Designing an antibody against ribosomal protein uS8

The binder, an antibody Fv, covers a surface of small ribosomal subunit protein uS8 from the Microgenomates group that consists of a glutamate-rich helix, neighbouring strands and the loops around them. All structures and outcomes here are a model's predictions, not measurements.

Target sequence: MITDPIADMLSQIKNAFLVKRATLTIPHSKLKEKIIEVLIEEGYLQNLKLKEEGKKKFLEIYLKYLEDGTPAVTDIKRVSKSSLRRYTSKKMFEIDSSLGISILTTSKGVLSDSKAKKLGVGGEIICRVY

Starting design: VH: EVQLQQSGPELVKPGASVKISCKASGYTFTNIFMHWVKQSHGKSLEWVGYTYSYFGDTGYNQKFKSKATLTLDNSSRTAYMELRSLTSEDSAVYYCVRPYQERRGKIFYYWGQGTTLTVSS VL: DIKMTQSPSSMYASLGERVTITCKASQGLVFPPSWFQQKPGKSPKTLIYRGSNLQDGVPSRFSGSGSGQDYSLTISSLEYEDMGIYYCLQTYGFVWTFGAGTKLELK

Computed backbone of the complex, before any changes:
Amino acid sequence: MITDPIADMLSQIKNAFLVKRATLTIPHSKLKEKIIEVLIEEGYLQNLKLKEEGKKKFLEIYLKYLEDGTPAVTDIKRVSKSSLRRYTSKKMFEIDSSLGISILTTSKGVLSDSKAKKLGVGGEIICRVY
Amino acid sequence: EVQLQQSGPELVKPGASVKISCKASGYTFTNIFMHWVKQSHGKSLEWVGYTYSYFGDTGYNQKFKSKATLTLDNSSRTAYMELRSLTSEDSAVYYCVRPYQERRGKIFYYWGQGTTLTVSS
Amino acid sequence: DIKMTQSPSSMYASLGERVTITCKASQGLVFPPSWFQQKPGKSPKTLIYRGSNLQDGVPSRFSGSGSGQDYSLTISSLEYEDMGIYYCLQTYGFVWTFGAGTKLELK
Repeated sequence: MITDPIADMLSQIKNAFLVKRATLTIPHSKLKEKIIEVLIEEGYLQNLKLKEEGKKKFLEIYLKYLEDGTPAVTDIKRVSKSSLRRYTSKKMFEIDSSLGISILTTSKGVLSDSKAKKLGVGGEIICRVY
Repeated sequence: EVQLQQSGPELVKPGASVKISCKASGYTFTNIFMHWVKQSHGKSLEWVGYTYSYFGDTGYNQKFKSKATLTLDNSSRTAYMELRSLTSEDSAVYYCVRPYQERRGKIFYYWGQGTTLTVSS
Repeated sequence: DIKMTQSPSSMYASLGERVTITCKASQGLVFPPSWFQQKPGKSPKTLIYRGSNLQDGVPSRFSGSGSGQDYSLTISSLEYEDMGIYYCLQTYGFVWTFGAGTKLELK
């Protein structure tokens, strides 16, 4: 039983990188899709395709490797909702971005910390990516 | 520095086939996508398709599925587009294009210099 | 498939004029488009990526804007070197769709 589908997706991505896969296919959800889109936008993943098999929808995620063959993602850490600190727009500068990015849910959608800062919104952190 | 060097101009007769090459330098040839674009009449840009080095995955614009075959040779760092059953409508400039994005950074589009194909009837 | 309707197909403009070129997508774009400039005999050159990000070496008079289905490229004050053909490109799911191009000529 999957109790945290986002944590499961992030673990599958990490495992796929460890074994040097080119792609990973997972069941679709809008939240998963939006997180993957941020990762692509920020250059951590290559691209995605939406696939349908009958009535079921899937995300085919294309993994990204740097020129030397190193995974573009070093690590992804799921931020627990119970321990999560919500950030107002004024507190967004407190998010450490020196090693990577944070992905947040906001009133304007799922955004990276840098894009949320540009749009002047705060939100709740979903994960951190290094 | 990334460079894409395409094969030279081609003058061919209708009904023939041609194979255009695109050699990449300045990076390791792993986990890359190479796209192909047709330019007609000095303006119209049409996407032909892509190849992906990892699984040999290939995608085509439906318009070009029966016209083009896209391949990659990782050992020579060369992408190929074969065009078959040529007609005068295939006369165009063809580009290879490699998109690349740095982590947390910019997106680059590296274009080959173009290969002029002339199909004379 | 996503269609990109670019307008105008051609235009004449005077030096110093503000020029706007538009692309309308047939559906909302997940990844905002890139914009390219092509001069005669040359390969296209990136001006803008992901809708509004200026590429290195591109003058600041170029800007991109828009969201959803509606996107534009603006040249704030036209210069002689800006003549050429301009294209938008969308790239979702590895399917590339170019706008038909806008030929920009000096009046």

Numbering runs sequentially along each chain. Binder residues are marked heavy-chain or light-chain, and unmarked residues belong to the target.

What happens with heavy-chain N31->W and Q101->D? The asparagine rests against Y65, while the glutamine touches G43 and hydrogen-bonds to the E41 backbone and, through its own backbone, to K64. The pair is predicted to weaken binding greatly, so the starting sequence remains the working design. Tryptophan spreads across K20, Y65, E67 and G69, and aspartate forms a salt bridge with K64. These gains may not repay the loss of the glutamine's bonds and of those from heavy-chain R104 to S97 and G100.

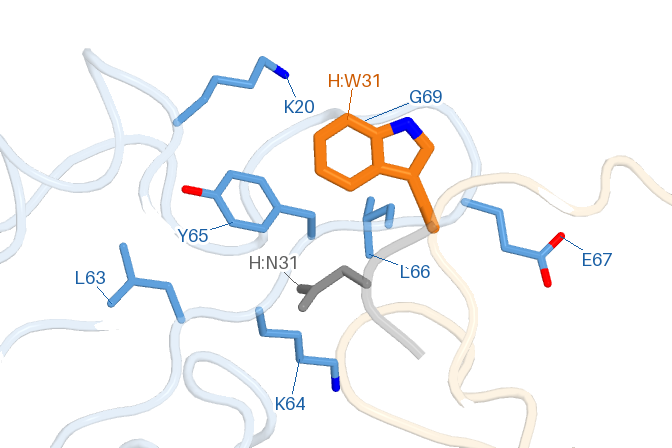
Heavy-chain N31->W near K20, Y65 and E67, with the old side chain gray, the new one orange and target residues blue. Each close-up shows one of several predicted models, with close polar atoms joined by dashes; the text follows the consensus of the predictions, so the two can differ.

How do heavy-chain R104->S and light-chain R50->H fare? The first arginine lies against Y44, G100 and I101 and bonds to the backbones of E42, S97 and G100, while the second grazes I40 and E41. Much weaker binding is predicted. Histidine meets E41, but serine only brushes E42, so the lost heavy-chain network is the likelier cause.

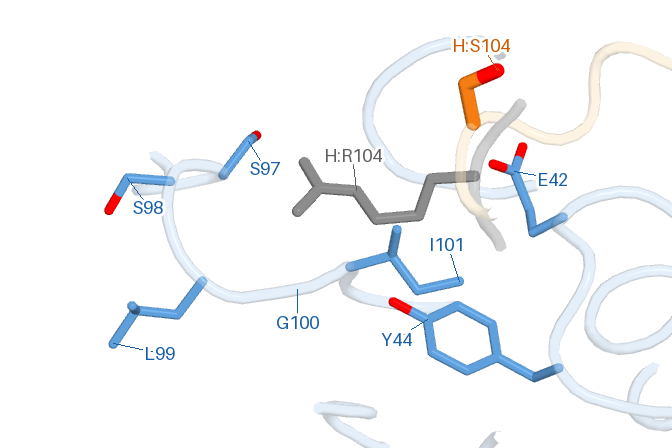
Heavy-chain R104->S with E42, Y44, S97 and G100.

What about heavy-chain Y54->F and F108->E? The tyrosine touches A22 and bonds to the K20 backbone, and the original phenylalanine has no lasting target contact. This round is predicted to be deleterious. Lacking a hydroxyl, the new ring loses that bond and lies against Y65, though the added charge in the third heavy-chain loop could equally be responsible.

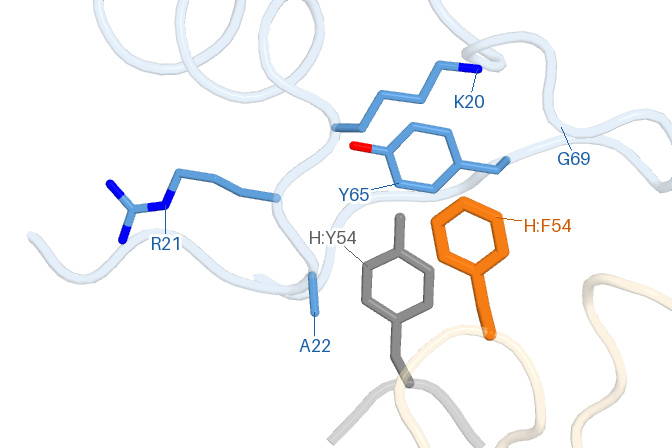
Heavy-chain Y54->F with K20, A22 and Y65.

What follows from heavy-chain E102->S and light-chain G93->D? The glutamate skims E42, G43 and K64, and the glycine skims N47 through K49. The variant is predicted to bind more weakly. Both replacements stay at the fringe, but light-chain Y92 loses contact with L48, perhaps because replacing the flexible glycine beside it reshapes the loop.

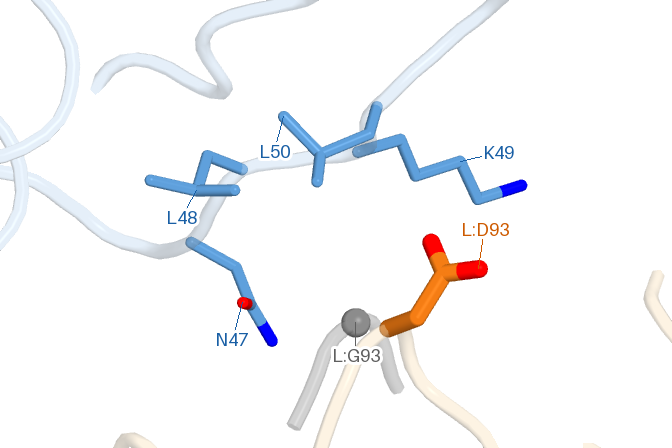
Light-chain G93->D beside N47, L48 and K49.

What if heavy-chain F33->L joins light-chain F31->L and Y92->A? These rings contact, respectively, Q46 and Y62, E37 and I40, and L48. The combination is predicted to be strongly deleterious. The light-chain leucine reaches I40 and N47, but the other replacements hardly meet the target. Smaller side chains probably cannot cover the helix and strands as the rings do.

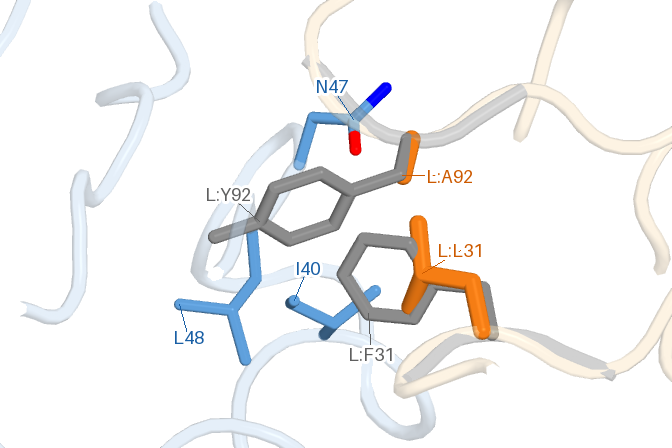
Light-chain F31->L and Y92->A near I40, N47 and L48, with the old binder laid onto the new pose.

Where do heavy-chain Y54->F, D57->E and E102->G lead? The tyrosine contacts K20 and A22, the aspartate pairs with K49 and bonds to Y62, and the glutamate skims the surface around G43. Together they are predicted to weaken binding. Phenylalanine again lies against Y65, and the new glutamate merely grazes Y62. Lost polar contacts or a loop loosened by glycine could explain this.

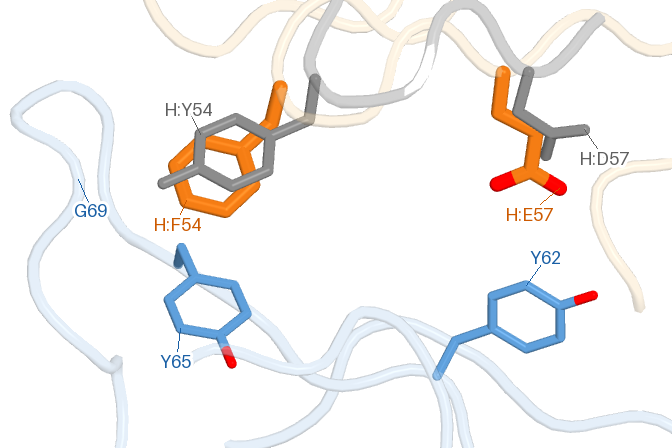
Heavy-chain Y54->F and D57->E near Y62 and Y65, with the old binder laid onto the new pose.

What comes of heavy-chain G26->H, N31->V and Q101->N? The glycine has no regular contact, the asparagine touches Y65, and the glutamine links E41, G43 and K64. Binding is predicted to be far weaker. The complex cannot be modelled reliably, so contacts offer no explanation, although the first round also alters these latter two positions.

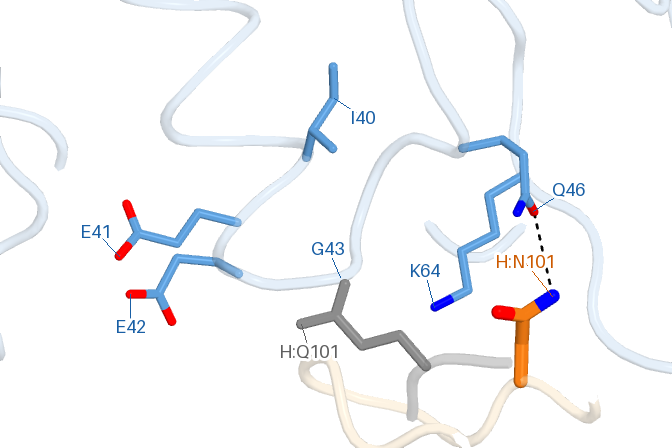
Heavy-chain Q101->N with E41, G43 and K64.

How does heavy-chain T28->H do alongside light-chain R50->H and F94->R? The threonine bonds to the E67 backbone, the arginine grazes I40 and E41, and the phenylalanine covers N47, K49 and Y62. These changes are predicted to weaken binding sharply. The binder's placement becomes uncertain, leaving the cause unresolved.

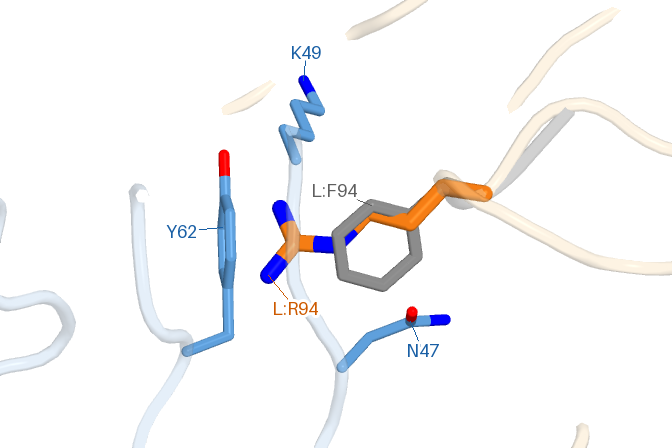
Light-chain F94->R near N47, K49 and Y62, with the variant laid onto the earlier design's pose.

And heavy-chain F33->I and Q101->M with light-chain F31->K? The heavy-chain ring touches Q46 and Y62, the glutamine bonds to E41 and K64, and the light-chain ring lies on E37 and I40. The set is predicted to be highly deleterious. No dependable arrangement emerges, so the cost of losing these rings and bonds is only a plausible explanation.

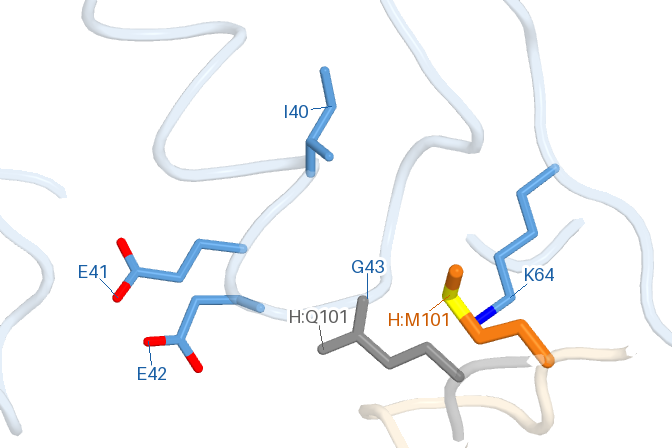
Heavy-chain Q101->M with E41, G43 and K64.

What do heavy-chain R103->P and light-chain Q55->A do? The arginine touches Y44 and bonds to the A72 backbone, while the glutamine has no stable contact. The pair is predicted to be beneficial, and both enter the working design. Proline nestles among G43, Y44, L66 and A72, while alanine stays off the target. A compact, rigid ring may suit this largely nonpolar patch, though neither change is tested alone.

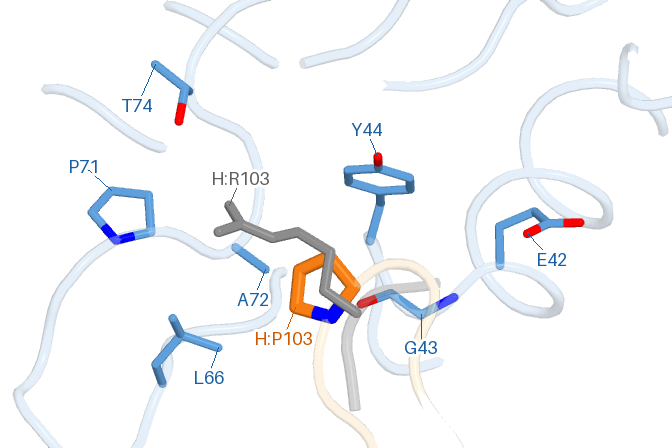
Heavy-chain R103->P among G43, Y44, L66 and A72.

How does this working design respond to heavy-chain M34->I, E102->K and F108->I? Only the glutamate reaches the target, brushing E42, G43 and L66. The round is predicted to be neutral and is not kept. Lysine just grazes E42 and G43, and neither isoleucine engages, suggesting tolerant positions.

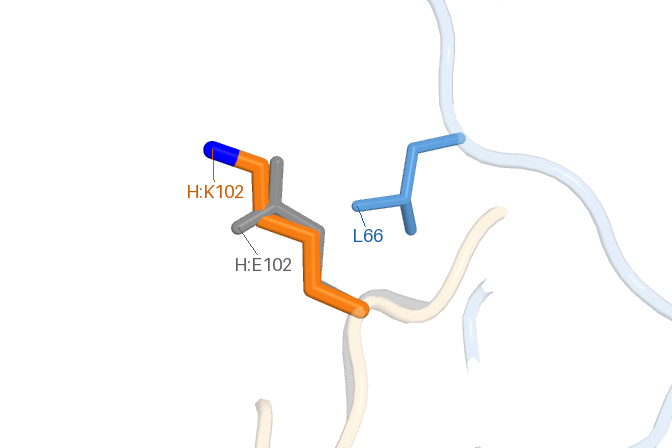
Heavy-chain E102->K near L66.

What of heavy-chain I32->S, D57->E and E102->K? The isoleucine has no consistent contact, the aspartate now bonds only to Y62, and the glutamate brushes the edge around G43. Predicted binding is about unchanged, so the working design stands. The new glutamate pairs with K49 and both bonds to and leans on Y62, but these contacts bring no evident net gain.

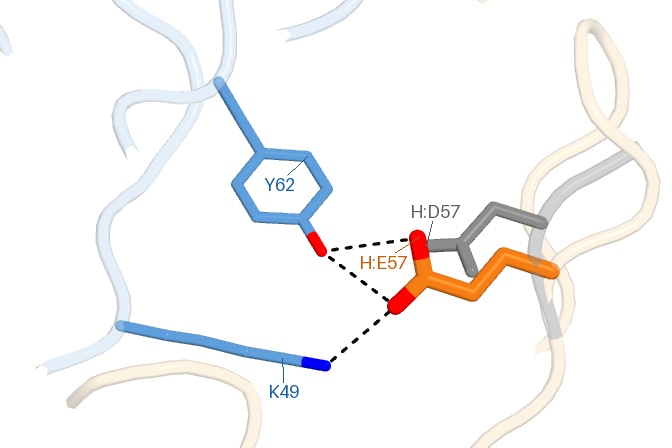
Heavy-chain D57->E with K49 and Y62.

What if heavy-chain D57->E comes with heavy-chain P99->K and K106->P? The aspartate bonds to Y62, and the other two hold no contact. This variant is predicted to bind more tightly, and all three changes are carried forward. Glutamate again engages K49 and Y62, and light-chain R50 gains salt bridges to E41 and E42, although heavy-chain N31 leaves Y65 and heavy-chain Y54 loses its K20 bond. Since the glutamate brings no gain in earlier combinations, the other changes may help indirectly by reshaping the third heavy-chain loop.

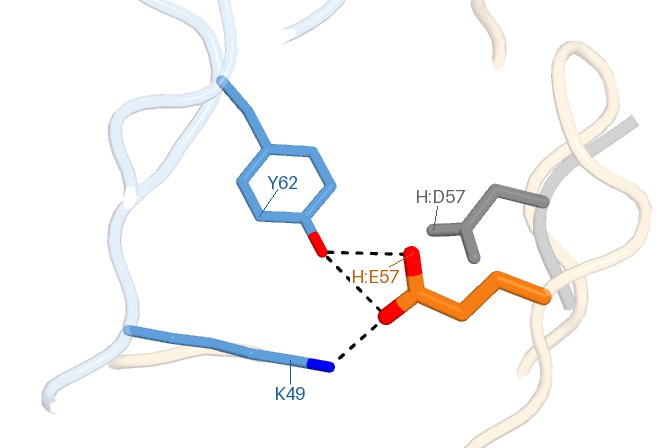
Heavy-chain D57->E beside K49 and Y62.

What is the effect of heavy-chain N31->G and E102->K? The asparagine now only skims A22, Q46 and Y65, and the glutamate skims E42, G43 and L66. The pair is predicted to be neutral and is left behind. Glycine's backbone bonds to Q46 and lysine stays peripheral, so probably little is lost or gained.

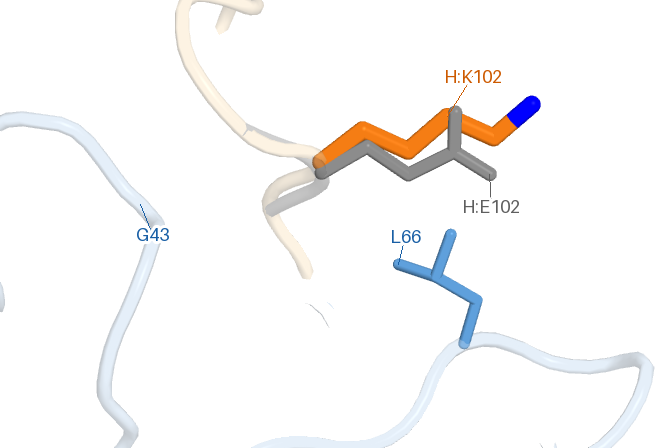
Heavy-chain E102->K near G43 and L66.

How do heavy-chain Y54->G and light-chain F94->G turn out? The tyrosine rests on A22, and the phenylalanine on N47, K49 and Y62. Binding is predicted to stay about the same, and neither change is adopted. The heavy-chain glycine makes no lasting contact, but the light-chain glycine's backbone bonds to N47. Heavy-chain N31 gains a bond to Q46 and heavy-chain F33 reaches N47, possibly offsetting the missing rings.

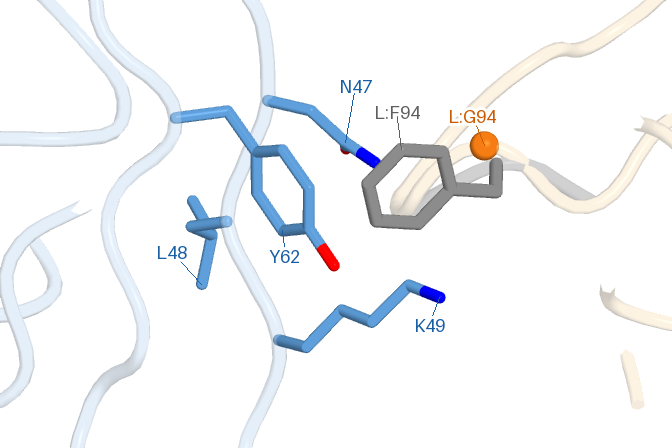
Light-chain F94->G with N47, K49 and Y62.

The best design overall carries heavy-chain D57->E, P99->K, R103->P and K106->P with light-chain Q55->A, and is predicted to bind far more tightly than the start.

Final design: VH: EVQLQQSGPELVKPGASVKISCKASGYTFTNIFMHWVKQSHGKSLEWVGYTYSYFGETGYNQKFKSKATLTLDNSSRTAYMELRSLTSEDSAVYYCVRKYQEPRGPIFYYWGQGTTLTVSS VL: DIKMTQSPSSMYASLGERVTITCKASQGLVFPPSWFQQKPGKSPKTLIYRGSNLADGVPSRFSGSGSGQDYSLTISSLEYEDMGIYYCLQTYGFVWTFGAGTKLELK

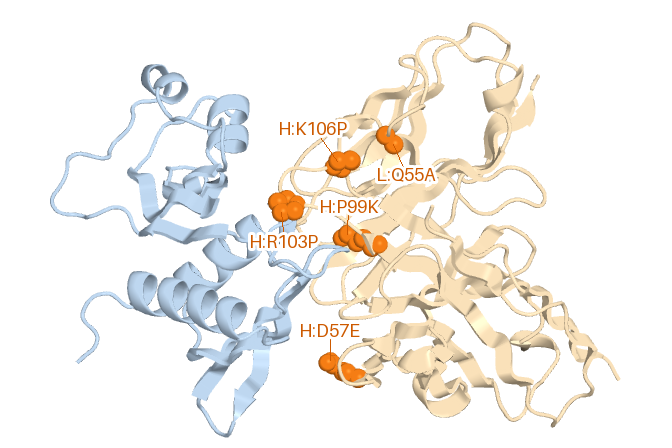
The final complex, with the target pale blue, the binder pale orange and side chains that differ from the start as orange spheres.

What, then, does this target want? The predictions favor a third heavy-chain loop with glutamine at 101 bonding to the end of the helix, proline at 103 against Y44 and L66, and arginine at 104 reaching the target's backbone. They favor aromatic rings at heavy-chain 33 and light-chain 31 and 92, along with complementary charges: light-chain R50 facing E41 and E42, heavy-chain E57 facing K49, and heavy-chain R98 facing E67.

Heavy-chain 102 accepts lysine, and in the final design heavy-chain 31 and 54 and light-chain 94 accept glycine. Because every change comes in company, single positions are judged by inference, but the predictions argue against replacing heavy-chain Q101, heavy-chain R104 or light-chain R50, or stripping away the three favored rings.